Designing a minibinder against a Bacteroidota lipocalin-like protein

The target, a lipocalin-like domain-containing protein from Bacteroidota: MLTVVAFTTMSCSEDDNNNNNNAAANLLAEELRNTAASGTWRVALYEDDGQNETSDYNGYAFTFAADGMLTATNGTNTVTGTWSVSVDSSSSNSSDDDGSDDSDDVDFNIFFASPPDFEELSDDWDIVSRTDTRIELIDISGGDGSIDYLTFVKN

The starting binder, 69 residues long: SKKKLKEKLEKLFYEVLQKYVSKGIVLSEEEKEKIHEQFPDAPEQYFYKFKKMYRRQMRRYKKKLKAQQ

Here is the predicted structure of the unmutated complex.
Amino acid sequence: MLTVVAFTTMSCSEDDNNNNNNAAANLLAEELRNTAASGTWRVALYEDDGQNETSDYNGYAFTFAADGMLTATNGTNTVTGTWSVSVDSSSSNSSDDDGSDDSDDVDFNIFFASPPDFEELSDDWDIVSRTDTRIELIDISGGDGSIDYLTFVKN
Amino acid sequence: SKKKLKEKLEKLFYEVLQKYVSKGIVLSEEEKEKIHEQFPDAPEQYFYKFKKMYRRQMRRYKKKLKAQQ
């Protein structure tokens, strides 16, 4: 009677179904976007391959605007860049079937073109931990094995 | 995958940069750009990673020289 059912199984044309397969990562990403976009933040830690460079950012307040603009100012100097939170849509990574514990699929992206101290913060950062007032990030280089840490604390 | 491409590029960046860093050669921004352009699979957006790795490797090199002299 109902031969129409075969058409529904053949319609692999998706709208945004790939994102739906990563529901836990998408929720984490949205929560992180909302947290970061609230208020201003200071760098509490920047460590580049064992070198603590946190003091280079003393006095700078970071604003993660909802439109993706990132602004850092110390009242005298203002540096502008971009930020985003992205989800790795490659669902063929390890067991993302149930979507639980998918924080490794979420990147906190920061980009400054200049000056050098701010360009240095540019990366596709991995999330170590997040609270309403603290965002802890890490990057591990595949080339030289260096480990970088970046922590923002809410003002 | 994006993670595998990034890891592969970082290994290539390291290998190429060591050719200069092991000799203590200081690279200008223009020289870094020209070297980075030779990577056929490197998106231009990864140039900041190339530069960051260069700074790190030069710091390690200078540390070694200080310990020897």
């Amino acid at each position: 009677m109902l031969t129409v059912v075969a058409f529904t199984t053949m319609s692999c044309s998706e709208d945004d179904n790939n994102n739906n397969n990563n529901a836990a990562a998408n929720l984490l990403a949205e929560e992180l976007r909302n947290t970061a976009a609230s208020g201003t933040w200071r760098v509490a830690l920047y460590e580049d391959d064992g070198q603590n460079e946190t003091s280079d950012y003393n006095g700078y307040a970071f604003t993660f605007a909802a439109d993706g603009m990132l602004t850092a100012t110390n009242g005298t100097n203002t540096v502008t860049g971009t930020w985003s939170v992205s989800v790795d849509s490659s669902s063929s990574n390890s067991s993302d079937d149930d979507g639980s514990d998918d924080s490794d699929d979420v990147d906190f992206n920061i980009f400054f073109a200049s000056p050098p101290d701010f360009e240095e913060l540019s990366d596709d950062w991995d999330i170590v931990s997040r609270t309403d007032t603290r965002i802890e990030l890490i990057d591990i280089s595949g080339g030289d094995g260096s480990i970088d840490y970046l922590t923002f604390v809410k003002n | 995958s994006k993670k595998k491409l990034k890891e592969k590029l970082e290994k290539l960046f390291y290998e190429v940069l060591q050719k200069y860093v092991s000799k203590g050669i200081v690279l200008s921004e223009e020289e870094k750009e020209k070297i980075h352009e030779q990577f056929p699979d490197a998106p231009e957006q990864y140039f900041y990673k190339f530069k960051k790795m260069y700074r790190r490797q030069m710091r390690r090199y200078k540390k070694k020289l200080k310990a020897q002299q």

The site is strongly acidic. Binder helix 1 lies against target D124, D139 and the stretch from S141 to D144. Binder helix 3 presents lysines to target E119, D123, D124 and D148, and arginines to target D48, D49, D144 and D148.

All structures and effects on binding here are computed, and none is measured. Each candidate carries substitutions in the incumbent, the best binder so far, and is compared with it.

Candidate 1. Y14G makes predicted binding weaker. The binder's tyrosine rests against target G143 and D144, whereas glycine keeps no steady contact, and binder Q57 also loses its hydrogen bond to target D144. Removing the ring probably uncovers this loop, and glycine tends to loosen a helix.

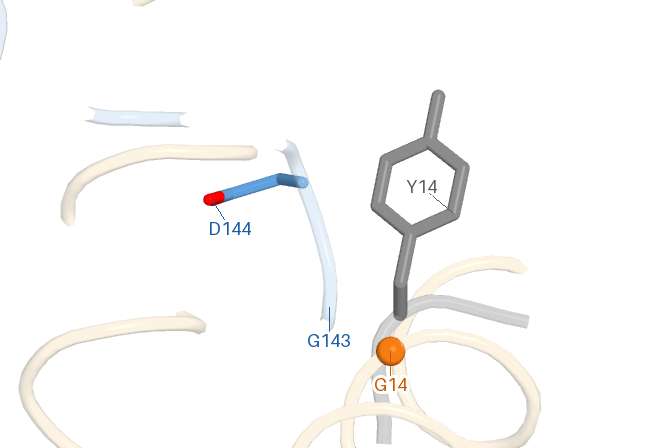
Y14G beside target G143 and D144, with the old side chain gray, the new one orange and target residues blue. Throughout, dashed lines are the polar contacts of just the one model drawn; the text follows the consensus of the predictions, so the two can differ.

Candidate 2. The E10L/Q57M/R60L variant's predicted affinity sinks far below the incumbent's. In the incumbent, binder E10 hydrogen-bonds to the backbone of target G142, binder Q57 to target D144, and binder R60 forms a salt bridge with target D49. Hydrophobic side chains cannot make these bonds, but the variant cannot be placed reliably on the target, so the cause is uncertain.

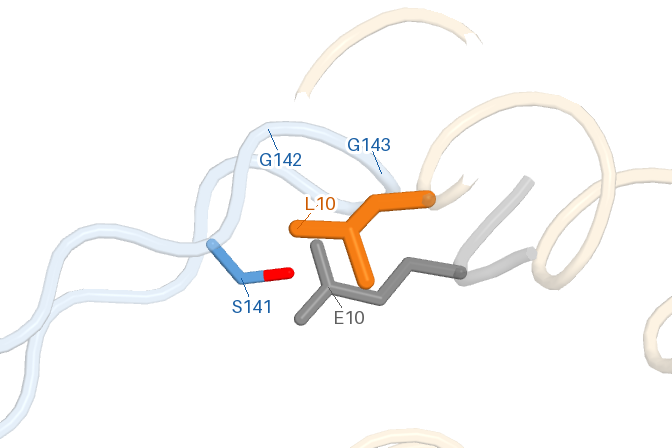
E10L with target S141, G142 and G143.

Candidate 3. The Y14F/Y48A/K63A variant is predicted to be a stronger binder than the incumbent. Binder F14 preserves the packing on target G143 and D144, and A63 gives up only a glancing contact. Binder A48 sits against target E119, where the tyrosine covered target F111, S122 and D123. Binder K6 and K49 lose salt bridges to target D124, while binder K2 reaches that residue and hydrogen-bonds to target S86 and N109. Less bulk may let the helices settle differently, though no substitution is tested alone. All three are kept.

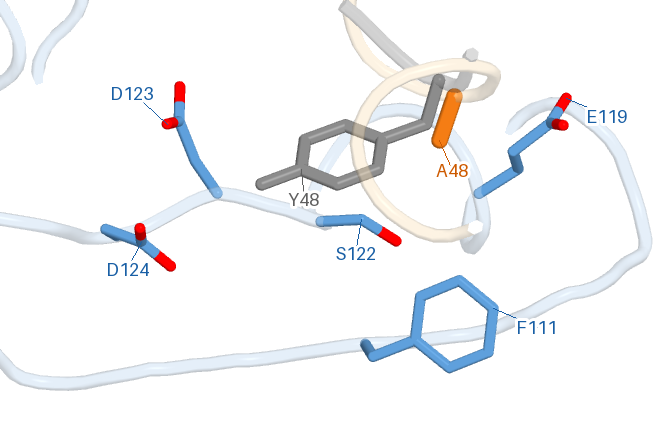
Y48A with target F111, E119, S122, D123 and D124.

Candidate 4. For M53H, the computed affinity declines sharply. The binder's methionine only grazes target S141 and G143, and histidine only grazes target S141, D144 and S146. These contacts do not explain so large a drop.

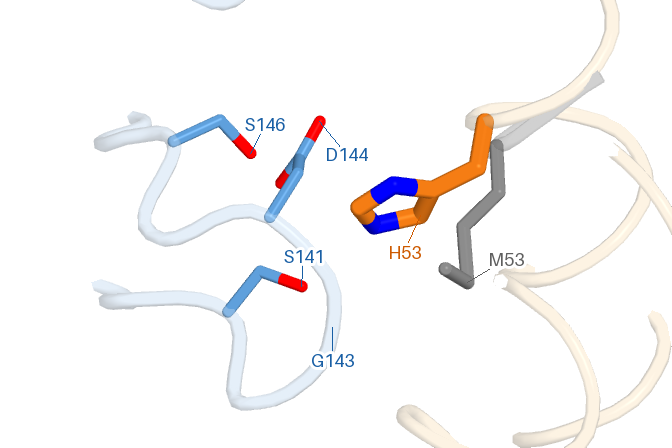
M53H near target S141, G143, D144 and S146.

Candidate 5. Predicted binding with R59E worsens. The binder's arginine forms a salt bridge and a backbone hydrogen bond with target D48, and lies against target Q51. Glutamate retains none of this, probably because its charge is repelled by the acidic patch.

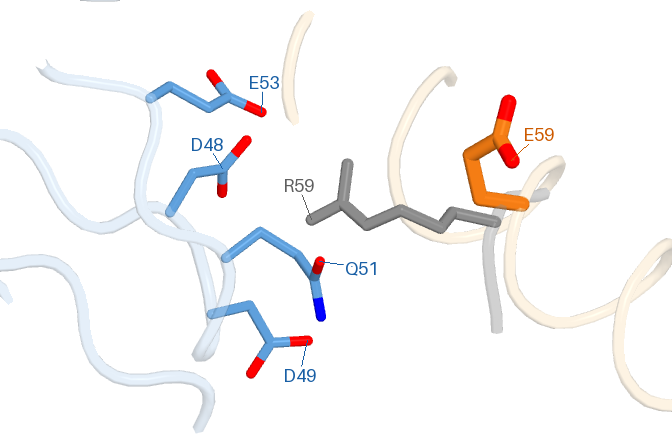
R59E with target D48, D49, Q51 and E53.

Candidate 6. With Y46G, A48M and R55S in place, the target is expected to be engaged far worse than by the incumbent. Binder positions 46 and 55 lose light contacts with target D124 and E120. Binder M48 spreads onto target F111 and S122, yet binder K2 lets go of target S86, N109 and D124. Added bulk or a glycine within helix 3 could be responsible.

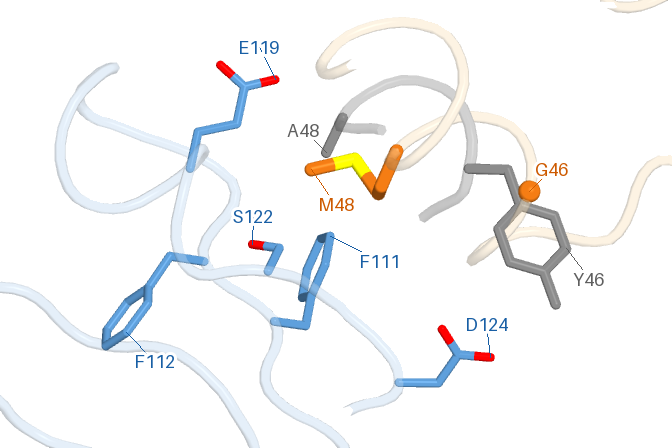
A48M and Y46G with target F111, E119, S122 and D124.

Candidate 7. R60E makes modelled binding weaker. The binder's arginine bridges target D49 and D144, and glutamate puts a negative charge beside both. Binder Q57 also loses its bond to target D144. Attraction appears to have become repulsion.

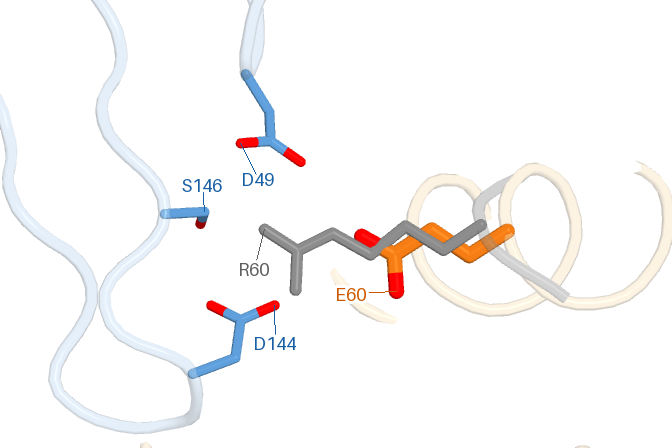
R60E with target D49, D144 and S146.

Candidate 8. The F14Y/K51S/R55L variant's computed affinity falls far below the incumbent's. Binder Y14 covers target G143 and D144 just as phenylalanine does. Binder S51 cannot keep the salt bridge to target E119, L55 no longer brushes target E120, and binder K2 slips off target N109 and D124. Removing two positive charges is a plausible cause.

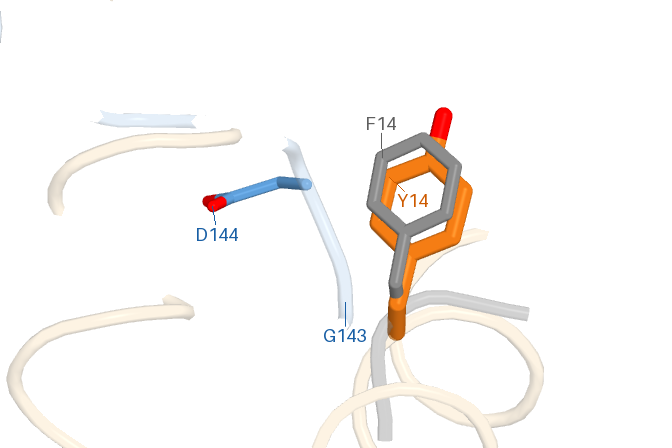
F14Y against target G143 and D144.

Candidate 9. The K4R/E7Y/E44P variant, set against the incumbent, is a stronger binder in the prediction. Binder Y7 lies on target G142, which the glutamate hardly reached, and binder P44 makes a new contact with target F111. Position 4 stays out of steady contact, while binder K49 and R56 gain hydrogen bonds to target S141. Added packing and the removal of two acidic side chains may both help. All three substitutions carry forward.

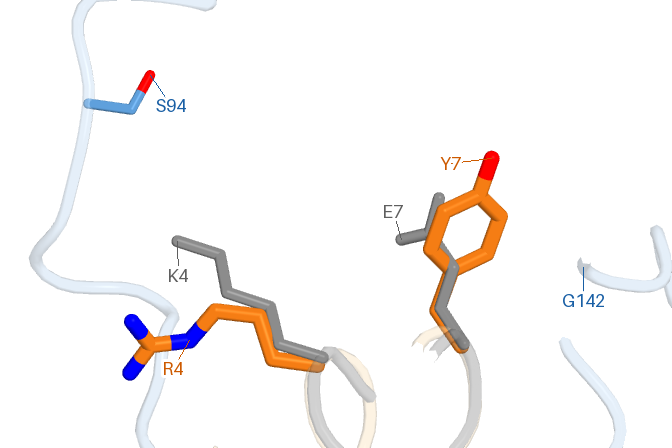
E7Y and K4R with target S94 and G142.

Candidate 10. For R56Y, the predicted affinity declines. The binder's arginine forms salt bridges with target D48 and D148 and hydrogen bonds with target S141 and S146. Tyrosine keeps only the packing on target D49 and S146. New salt bridges from binder R55 and R59 apparently do not compensate.

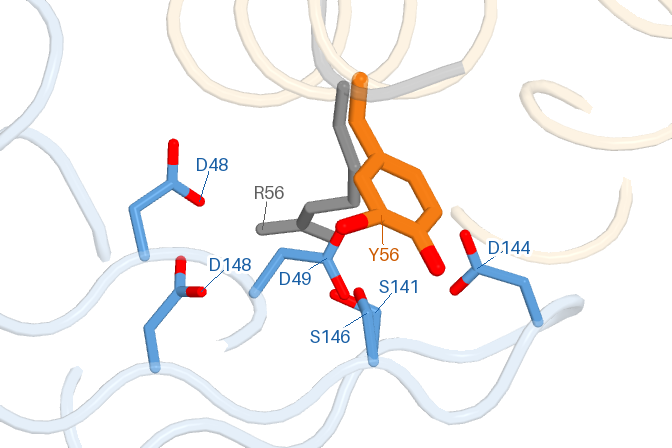
R56Y among target D48, D49, S141, D144, S146 and D148.

Candidate 11. Modelled binding with E10P, A48Y and K51E worsens greatly. No dependable bound structure emerges, so any explanation is tentative. Proline may disrupt binder helix 1 where it meets target G142, tyrosine restores bulk at binder position 48, and binder E51 reverses the charge that paired with target E119.

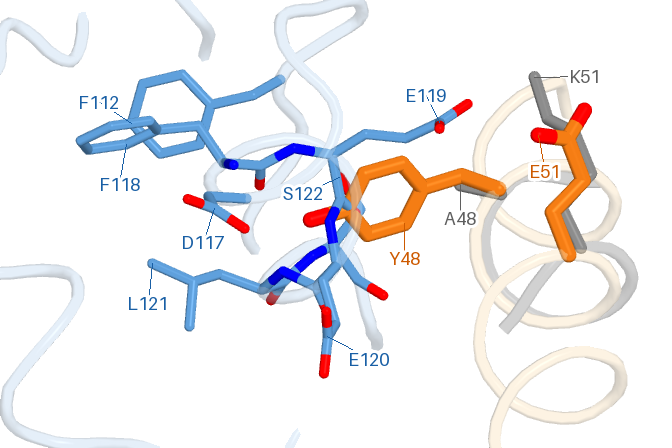
A48Y and K51E, laid onto the incumbent's pose, near target F112, D117, E119, E120 and S122.

Candidate 12. With K6N, P44M and K51R in place, predicted engagement is far worse than the incumbent's. Binder N6 trades salt bridges with target D123 and D139 for a hydrogen bond to target D124, and binder K2 and K49 also lose bonds. Binder M44 still meets target F111 and R51 still pairs with target E119, making the charge lost at position 6 the likeliest explanation.

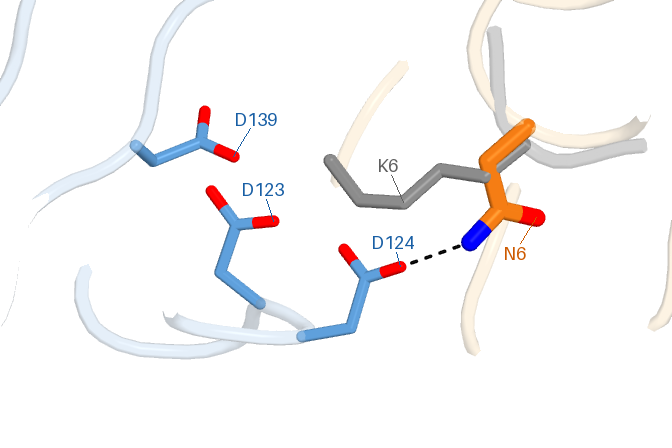
K6N with target D123, D124 and D139.

Candidate 13. K11R, Q45N and R56I together make computed binding weaker. Binder R11 loosens the contact with target G142, and N45 shifts from target S122, D123 and D124 to F111. Binder I56 packs against target D48, D49 and S146 without the arginine's salt bridges or hydrogen bonds. This echoes R56Y, although the effects cannot be separated here.

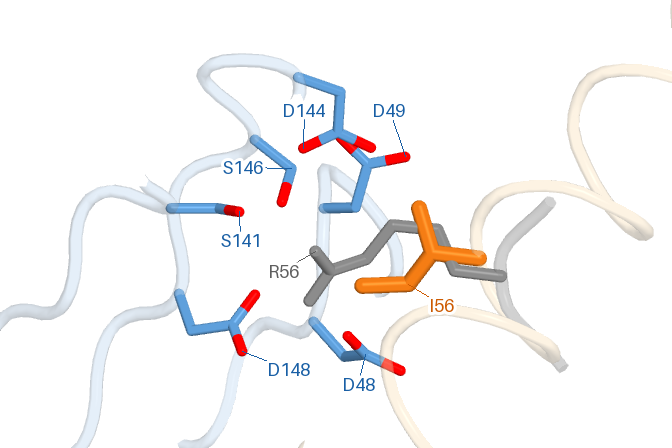
R56I among target D48, D49, S141, D144, S146 and D148.

Candidate 14. The K3L/Q45L/K49H variant's affinity is expected to drop far below the incumbent's. Binder L3 gives up salt bridges with target D107 and D126, and L45 keeps its packing but cannot hydrogen-bond to target D124. Binder H49 has a hydrogen bond to target D123 in place of salt bridges with target D123 and D139. Largely uncharged side chains seem a poor match for these carboxylates.

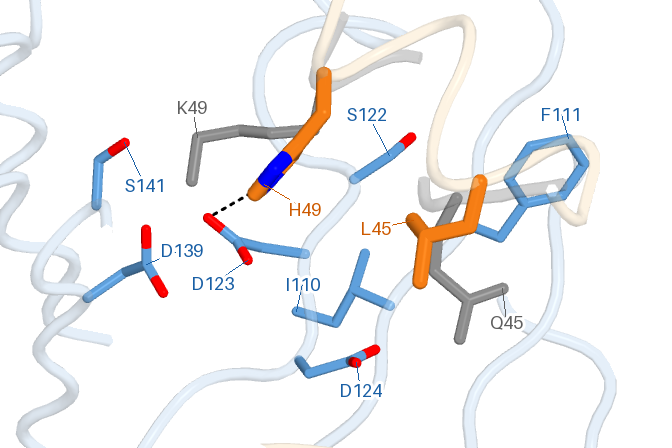
Q45L and K49H with target F111, S122, D123, D124, D139 and S141.

Candidate 15. The H36Y variant is modelled as a stronger binder than the incumbent. Neither side chain at this helix 2 position makes steady contact with the target, although binder R55 gains a salt bridge with target E120. Any benefit is presumably indirect, perhaps through the binder's own fold. H36Y is kept.

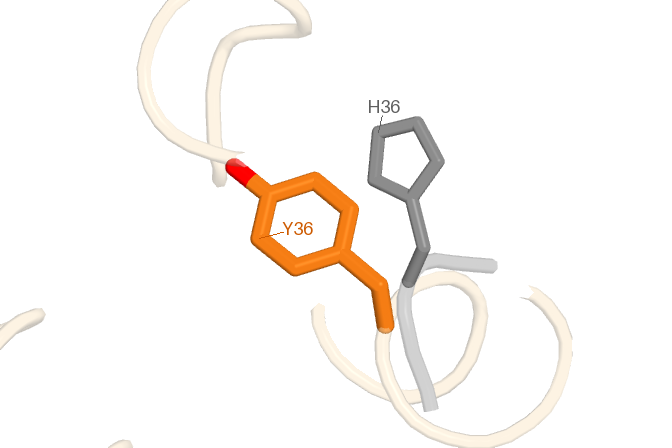
H36Y, with no target residue near enough to be drawn.

Candidate 16. For the K2H/K11E/M53R variant, predicted affinity declines steeply. Binder H2 loses the lysine's bonds to target S86, D88, D107, N109 and D124, and neighbouring binder K3 loses salt bridges too. Binder E11 brings negative charge near target G142 and G143. Binder R53 gains bonds to target D139 and S141, apparently too little to offset the release of helix 1's tip.

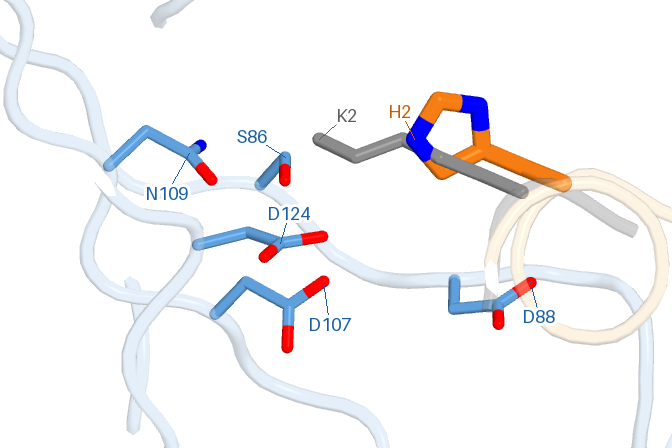
K2H with target S86, D88, D107, N109 and D124.

Candidate 17. Computed binding with R4E, K11H and A48V worsens. Binder H11 adds a hydrogen bond to the backbone of target G143, and V48 adds packing on target F111 and S122. Binder E4 makes no steady contact, and binder R60 loses its salt bridge to target D144. The lower positive charge or the bulk at position 48 may outweigh the new contacts.

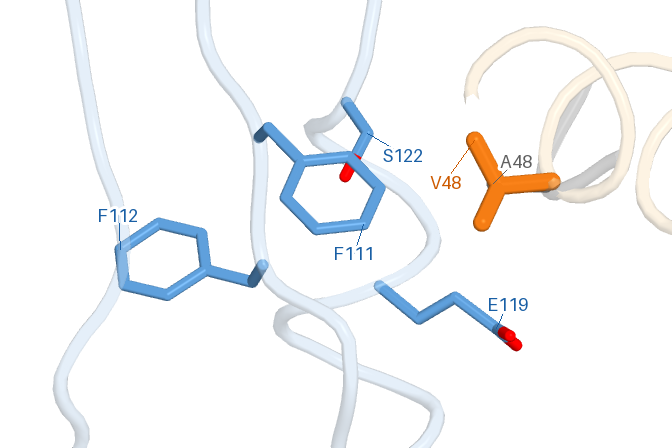
A48V with target F111, F112, E119 and S122.

Candidate 18. With K49R in place, the target is predicted to be engaged worse than by the incumbent. The binder's lysine reaches target D123, D139 and S141, whereas arginine holds only D123. The charge is unchanged, so lysine's compact tip probably fits this spot better.

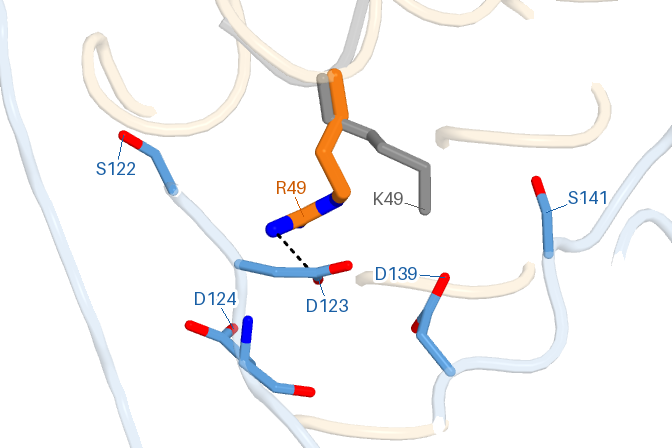
K49R with target S122, D123, D124, D139 and S141.

The best design overall is candidate 15, which carries K4R, E7Y, Y14F, H36Y, E44P, Y48A and K63A. It has a confidently modelled interface and is predicted to bind far better than the start.

Its sequence: SKKRLKYKLEKLFFEVLQKYVSKGIVLSEEEKEKIYEQFPDAPPQYFAKFKKMYRRQMRRYKAKLKAQQ

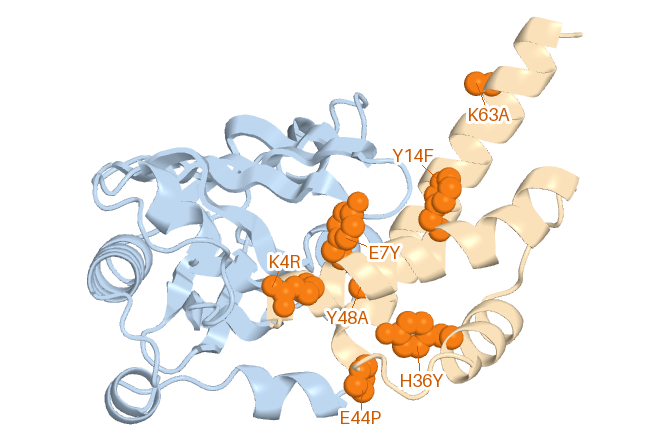
The final complex, with the target pale blue, the binder pale orange and side chains that differ from the start as orange spheres.

The predictions favor a binder that meets this target's carboxylates with well-placed positive charges. Single substitutions support lysine at binder 49, for target D123 and D139, and arginines at binder 56, 59 and 60, for target D48, D49, D144 and D148. Combined substitutions suggest keeping binder K2 and K3 near target D107, K6 beside target D123 and D139, and a basic residue at binder 51 for target E119.

They also favor an aromatic ring at binder 14 over target G143 and D144, methionine over histidine at binder 53, and tyrosine at binder 36. Binder Y7, P44 and the small A48 belong to the favored design, though each arrives with other changes.

By the same predictions, it is best to avoid acidic side chains facing the target's acidic patches, uncharged replacements for salt-bridging residues, and glycine or proline in the middle of helix 1.